# Nanobody design against a cyclic-phosphate processing Receiver domain

A helical tyrosine, touched by four hydrophobic side chains of the starting nanobody, marks this site on the target, a cyclic-phosphate processing Receiver domain-containing protein. Nothing here is measured: all structures and outcomes are predictions.

Target sequence: MIMGYQLFLDDIRYPSKYYSTEMVLCRSYDEAVKYVEEHGIPEFISFDHDLGDTSDNEKTGYSFAKFLIDYMIDNGISTEFKYNIHSSNPVGADNIDSYLKAGFKYLRENM

Starting nanobody: QVQLAETGGGLVQPGGARTLSCAASESIFKLFLMGWYRQAPGKPRELVAEIFSDGGTIYGDSLKGRFTISRDNAANTVNLQMNNLAPEDTALYYCNALLIRGRKLYDYWGQGTQVTVSS

Predicted structure:
Amino acid sequence: MIMGYQLFLDDIRYPSKYYSTEMVLCRSYDEAVKYVEEHGIPEFISFDHDLGDTSDNEKTGYSFAKFLIDYMIDNGISTEFKYNIHSSNPVGADNIDSYLKAGFKYLRENM
Amino acid sequence: QVQLAETGGGLVQPGGARTLSCAASESIFKLFLMGWYRQAPGKPRELVAEIFSDGGTIYGDSLKGRFTISRDNAANTVNLQMNNLAPEDTALYYCNALLIRGRKLYDYWGQGTQVTVSS
Repeated sequence: MIMGYQLFLDDIRYPSKYYSTEMVLCRSYDEAVKYVEEHGIPEFISFDHDLGDTSDNEKTGYSFAKFLIDYMIDNGISTEFKYNIHSSNPVGADNIDSYLKAGFKYLRENM
Repeated sequence: QVQLAETGGGLVQPGGARTLSCAASESIFKLFLMGWYRQAPGKPRELVAEIFSDGGTIYGDSLKGRFTISRDNAANTVNLQMNNLAPEDTALYYCNALLIRGRKLYDYWGQGTQVTVSS
């Protein structure tokens, strides 16, 4: 049985600022990755880009978009999730959107 | 296995321009995504630019407008045109490629090419 959920990725903000529905809140790349690995691909994702990661290998919302496409390829998932990008970083938002569109195109054409 | 070879690094004057090239051992048409990352000493590696097989582009946050990524299908290279270079652009620039084959995504990196902008 596939149980749908909606995911909100942001290191600071709350989903209630943007959405009236209940959403799973993930505060970091690692938290979001763990949640997807345990519960599968959400029906809807709202991305932030800047996640406050100061490590040598900085993880962002763009990093998570890449993870999601990789996860879908690896698991043979072709059902596209819906998304929004609530980031104030316009370049980061464009990057996430471009990557997801390219990944979904690949999945439609090859899976 | 995909092998990636960067060329075009070296010393450049502030305000100058430089083109980096990345040659791939696989046809670049078969690669989902190719691009450039850079790393200055003591700093995290950061996205510079990426280009999809269909020509769509992605740029690092502060670099769009100064840097342009393109494909040269005849030469089988992905090129990075860097304009108005400044000392903060000094870094080791790495070529990266993503290949999707079967149900696996493969990530390949070049050895890097040094760009040094004199102060």

Numbering is sequential along each chain and follows no antibody scheme. The tyrosine is target Tyr99, and the binder meets it with Phe32 and Leu33 from CDR1 and Phe52 and Ile58 from CDR2. CDR3 reaches the target helix bearing Asp70, Ile73 and Asp74. Each step mutates the working design, meaning the best so far, and is compared with it.

Step 1. Consider Ser53→Tyr with Gly56→Asp, a pair predicted to worsen binding greatly. Neither CDR2 position has a steady target contact beforehand, and the variant cannot be placed reliably, so contacts do not explain the loss. Neither mutation is kept.

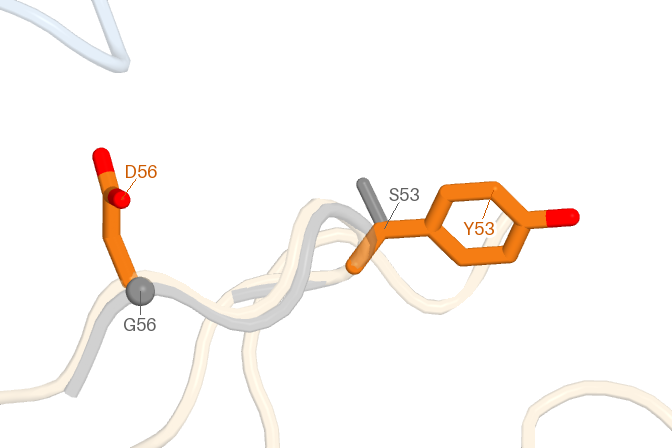
Ser53→Tyr and Gly56→Asp are overlaid on the earlier pose, with old side chains gray and new ones orange; target residues, blue in close-ups, are too distant to appear. The close-ups each come from a single predicted structure, whose polar contacts are dashed; some don't hold up in repeat predictions, and the text doesn't count them.

Step 2. Phe29→Ser with Ser53→Tyr in the binder is expected to raise affinity. Where serine made no lasting contact, Tyr53 rests against target Tyr106 and hydrogen bonds to its backbone and to target Glu109. Binder Asp54 also gains a salt bridge to target Lys105. CDR1 position 29 has no steady contact either way, so tyrosine's longer reach is the likelier cause, though it is not isolated. Both mutations enter the working design.

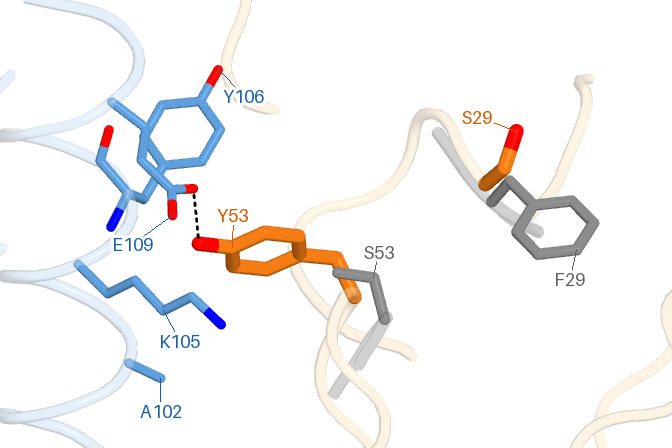
Ser53→Tyr and Phe29→Ser are shown with target Ala102, Lys105, Tyr106 and Glu109.

Step 3. Ile58→Arg with Arg103→Leu probably makes a far worse binder. Ile58 lies against target Tyr62 and Asn95, while Arg103 in CDR3 touches target Gly76 and hydrogen bonds to the backbone of target Asp74. The variant has no dependable pose, and either mutation could be responsible. Both are dropped.

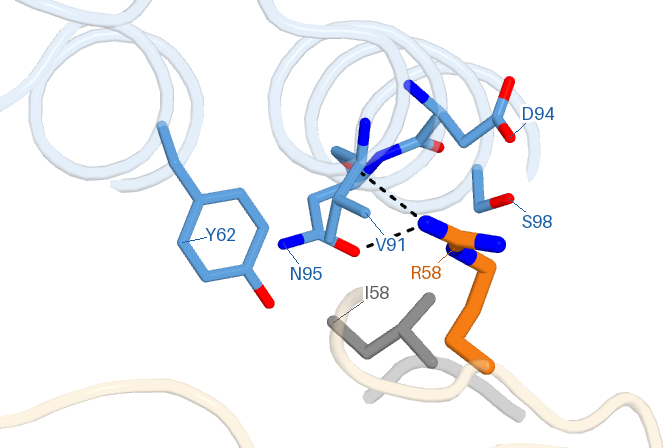
Ile58→Arg is shown with target Tyr62, Val91, Asp94, Asn95 and Ser98.

Step 4. Asp54→Asn sharply weakens predicted binding. The salt bridge from this CDR2 residue to target Lys105 dwindles to a glancing contact. Asparagine is about the same size but neutral, which suggests that negative charge beside the lysine matters. Asp54 stays.

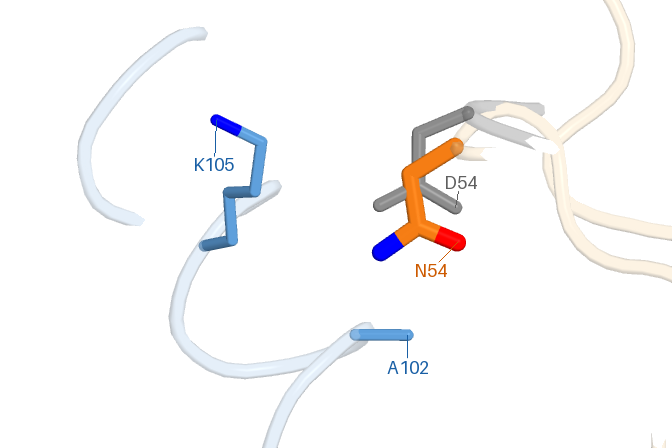
Asp54→Asn is shown beside target Ala102 and Lys105.

Step 5. With Glu50→Phe and Arg103→Gln, interaction with the target is predicted to be strongly disfavoured. Glu50 in CDR2 hydrogen bonds to target Tyr62 and forms a salt bridge with target Lys66, and phenylalanine can do neither. Glutamine also shortens and neutralises the side chain that reaches target Asp74. No reliable pose emerges, the two effects cannot be separated, and the pair is discarded.

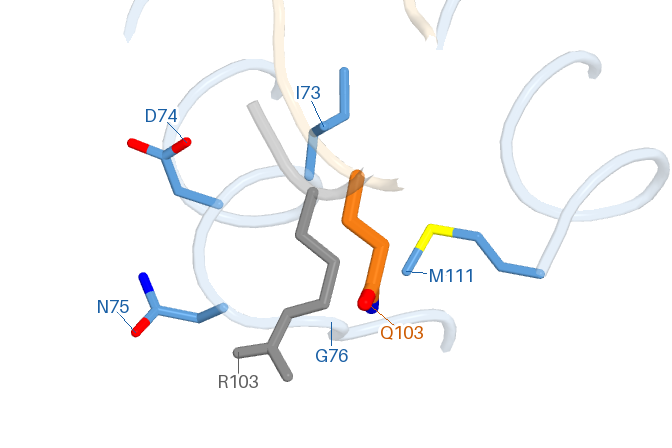
Arg103→Gln is shown near target Ile73, Asp74, Asn75 and Gly76.

Step 6. Here's what Gly56→Asp does to this binder: it lowers predicted affinity. Neither residue holds a target contact, but binder Phe52 loses its packing against target Ser98. Glycine may allow a CDR2 backbone shape that aspartate makes less comfortable. Gly56 is retained.

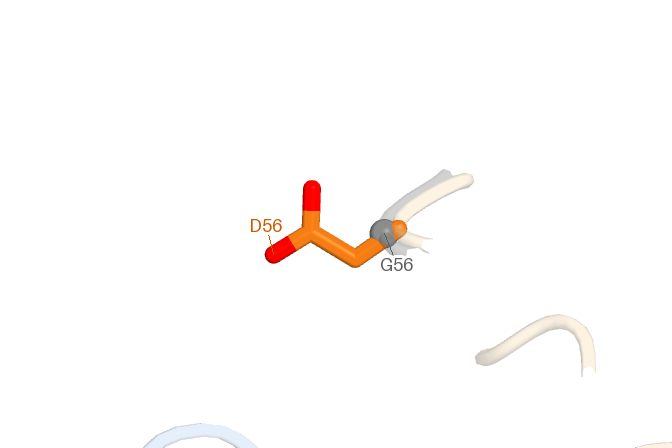
Gly56→Asp is shown with no target residue near enough to draw.

Step 7. Consider Ile58→Asn with Tyr59→Leu, which worsens modelled binding. Asn58 hydrogen bonds to target Ser98 and the backbone of target Asn95, but gives up isoleucine's contact with target Tyr62. Leu59 preserves the backbone hydrogen bond from position 59 to Asn95. Elsewhere, binder Glu50 loses its salt bridge and binder Arg103 its hydrogen bond. The new polar contacts apparently fail to compensate, and neither mutation is kept.

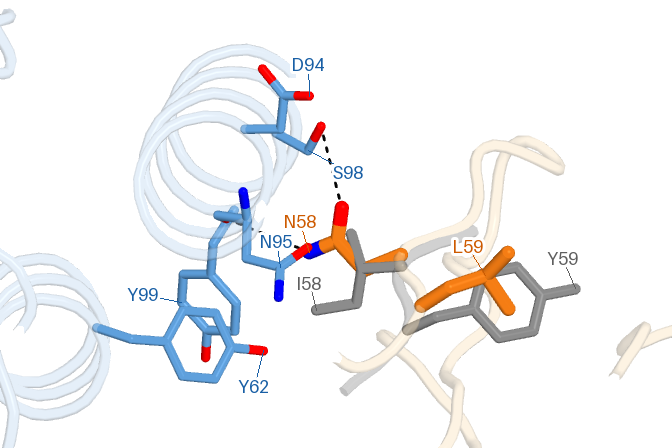
Ile58→Asn and Tyr59→Leu are shown with target Tyr62, Asp94, Asn95, Ser98 and Tyr99.

Step 8. Glu50→Ser in the binder is expected to lower affinity severely. The variant finds no convincing placement. Serine is uncharged and probably too short to reach target Tyr62 and Lys66, so this single mutation points to a need for glutamate's length, charge or both. Glu50 stays.

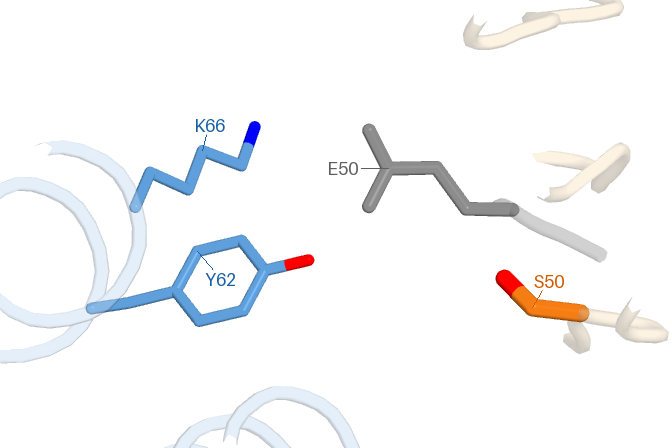
Glu50→Ser is shown with target Tyr62 and Lys66.

Step 9. Ile58→Tyr probably gives a much poorer binder. The pose becomes uncertain, so the new contacts are unknown. A plausible reading is that the space isoleucine fills against target Tyr62 and Asn95 cannot take a large ring. The mutation is rejected.

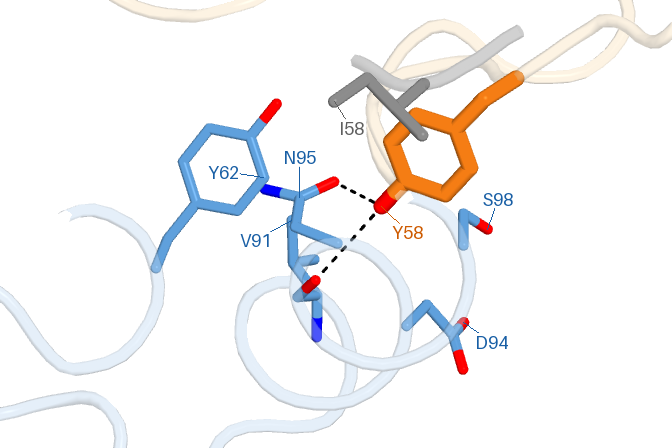
Ile58→Tyr is shown among target Tyr62, Val91, Asp94, Asn95 and Ser98.

Step 10. Tyr59→Asp with Leu98→Phe greatly weakens computed binding. Tyr59 holds target Asn95 through its backbone, and Leu98 in CDR3 only grazes target Tyr99. These contacts do not account for so large a loss, and the variant offers no trustworthy pose. The working design is unchanged.

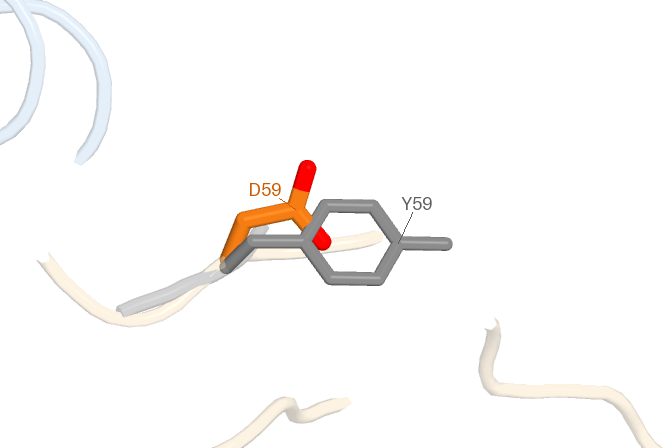
Tyr59→Asp is shown with no target residue in drawing range.

Step 11. With Leu105→Met, interaction with the target is predicted to be favoured. This CDR3 position leans on target Asp70 both before and after, so no new contact explains the gain. Flexible, unbranched methionine may simply fit the helix surface better. Met105 joins the working design.

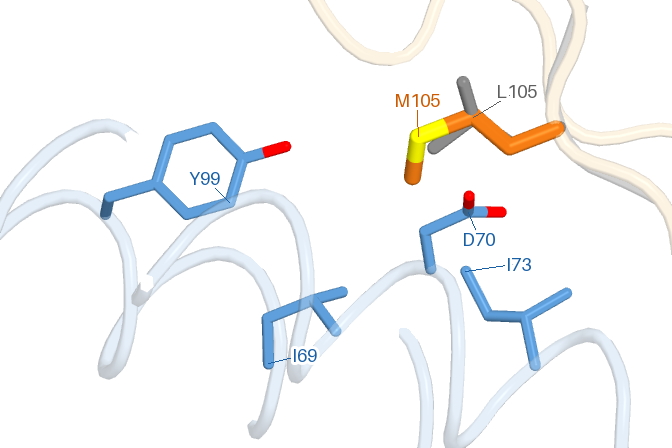
Leu105→Met is shown with target Ile69, Asp70, Ile73 and Tyr99.

Step 12. Here's what Tyr59→Ser does: it keeps predicted affinity about the same. The hydrogen bond to target Asn95 survives, as suits a contact made by the binder's backbone. Binder Tyr53 loses its bond to the backbone of target Tyr106 at little apparent cost. With no gain, the working design keeps Tyr59.

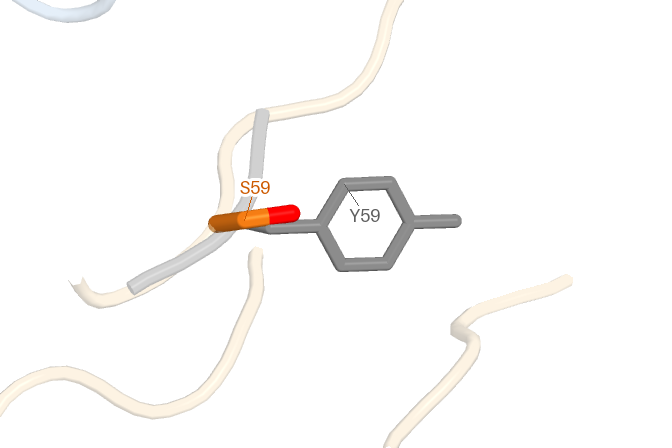
Tyr59→Ser is shown with no target residue close enough to include.

Step 13. Consider Asp54→Ser with Leu98→Gly, which is predicted to worsen binding substantially. Ser54 touches target Lys105 but cannot pair with its charge, and Gly98 gives up leucine's faint contact with target Tyr99. Binder Arg103 also loses its hydrogen bond to target Asp74 and its packing against target Asn75. The missing charge echoes step 4, though glycine may also loosen CDR3. Both mutations are dropped.

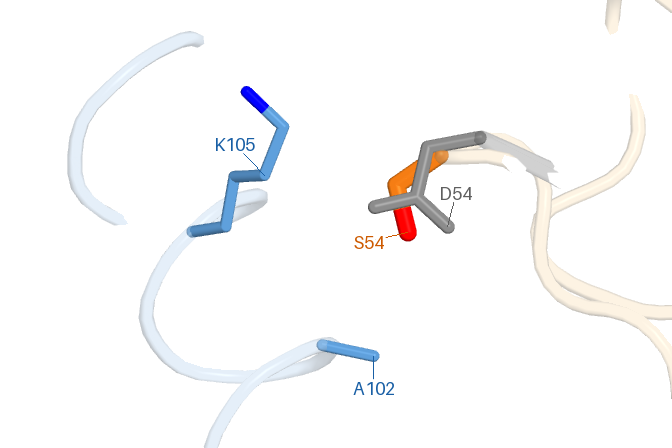
Asp54→Ser is shown beside target Ala102 and Lys105.

Step 14. Phe32→Asp with Met105→Tyr in the binder is expected to lower affinity steeply. Phe32 covers target Tyr99, Ala102, Gly103 and Tyr106, a largely nonpolar patch that probably suits a carboxylate poorly. Tyrosine at 105 also adds bulk beside target Asp70. The variant cannot be positioned with confidence, and both are discarded without either being singled out.

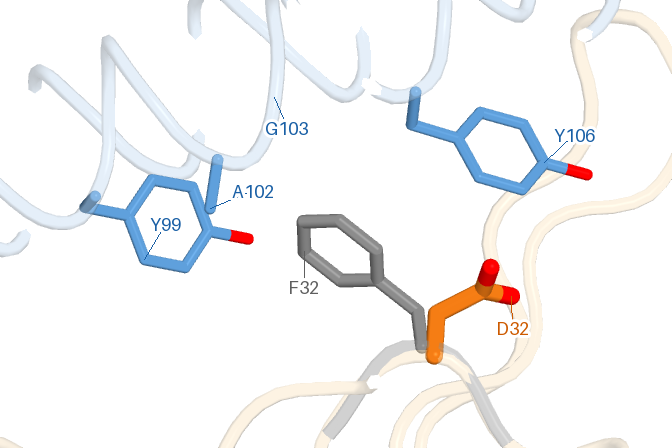
Phe32→Asp is overlaid on the earlier pose with target Tyr99, Ala102, Gly103 and Tyr106.

Step 15. Phe52→Leu with Tyr53→Pro is probably a neutral change. Leu52 keeps phenylalanine's contacts with target Ser98, Tyr99 and Ala102. Pro53 merely brushes Ala102, giving up target Tyr106 and Glu109. Among other shifts, binder Asp54 loses its salt bridge, binder Asp61 nears the like-charged target Asp50, and binder Arg103 gains contact with target Gly76. A gain from one mutation may mask a loss from the other. The pair is not adopted.

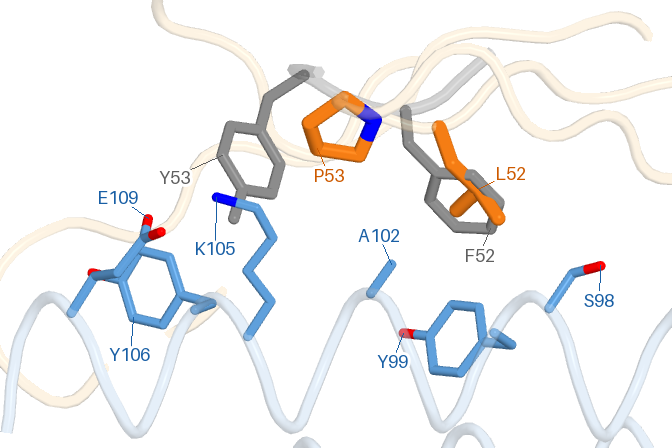
Phe52→Leu and Tyr53→Pro are shown with target Ser98, Tyr99, Ala102, Lys105, Tyr106 and Glu109.

Step 16. Phe52→Leu alone improves predicted binding. Leucine again meets target Ser98, Tyr99 and Ala102, while binder Tyr53 and Asp54 gain packing against target Lys105, and Asp54 against Ala102 too. The smaller side chain may let CDR2 settle closer. That apparently outweighs losing the bonds from binder Tyr37 and Glu50 to target Lys66, and from binder Arg45 to target Asp56. Comparison with step 15 also favours tyrosine over proline at 53. Leu52 is carried forward.

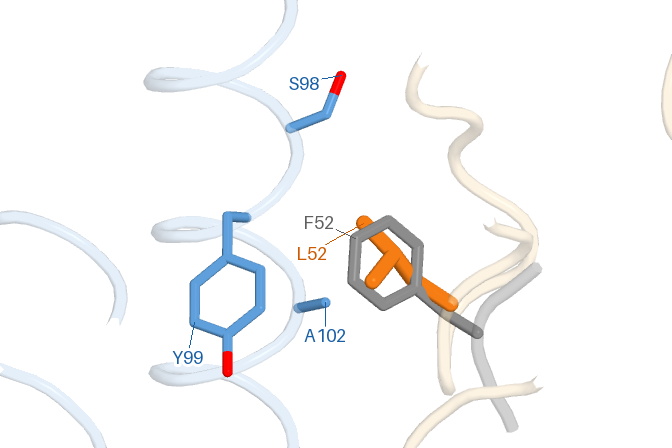
Phe52→Leu is shown against target Ser98, Tyr99 and Ala102.

Step 17. With Phe32→Val and Ile58→Leu, interaction is predicted to be heavily disfavoured. Val32 reaches only target Tyr99, leaving Ala102, Gly103 and Tyr106, whereas Leu58 keeps isoleucine's partners. The bonds to target Lys66 return, but binder Lys64 loses its salt bridge to target Asp94, and binder Arg103 its packing. The missing ring at 32 is the likelier cause, though it is not tested alone. Neither mutation is kept.

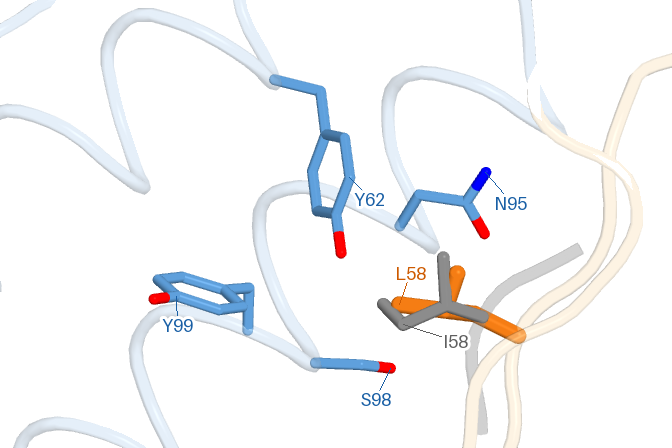
Ile58→Leu is shown with target Tyr62, Asn95, Ser98 and Tyr99.

The best design overall comes from step 16. It carries Phe29→Ser, Phe52→Leu, Ser53→Tyr and Leu105→Met, has a confidently modelled interface, and is predicted to bind far better than the start.

Final sequence: QVQLAETGGGLVQPGGARTLSCAASESISKLFLMGWYRQAPGKPRELVAEILYDGGTIYGDSLKGRFTISRDNAANTVNLQMNNLAPEDTALYYCNALLIRGRKMYDYWGQGTQVTVSS

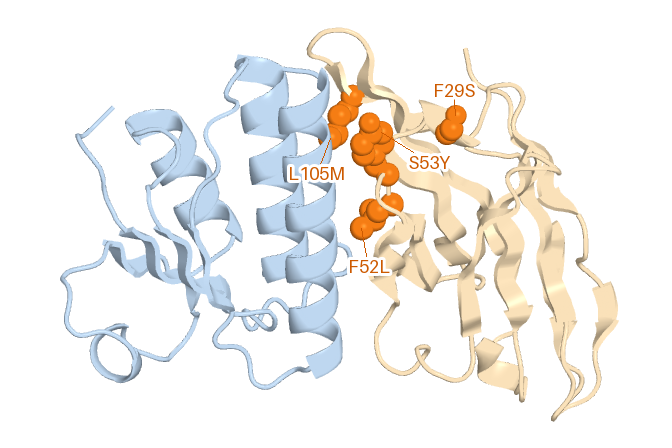
The final complex shows the target in pale blue, the binder in pale orange and the mutated side chains as orange spheres.

The predictions favour well-fitted hydrophobic side chains along the target helix from Asn95 to Tyr106: phenylalanine at binder position 32, leucine at 52 and isoleucine at 58. Tyrosine at 53 extends the interface to target Glu109, and methionine at 105 suits the surface at target Asp70 and Ile73. Acidic residues are favoured at 50, facing target Tyr62, and at 54, beside target Lys105, although neither shows a salt bridge in the final model. Position 59 makes its contact through the backbone and tolerates serine.

The predictions argue against removing either acid, placing aspartate at 56, or putting a bulky or polar residue at 58. They also favour keeping binder Phe32, Leu98 and Arg103, with less certainty because each is mutated only alongside another residue.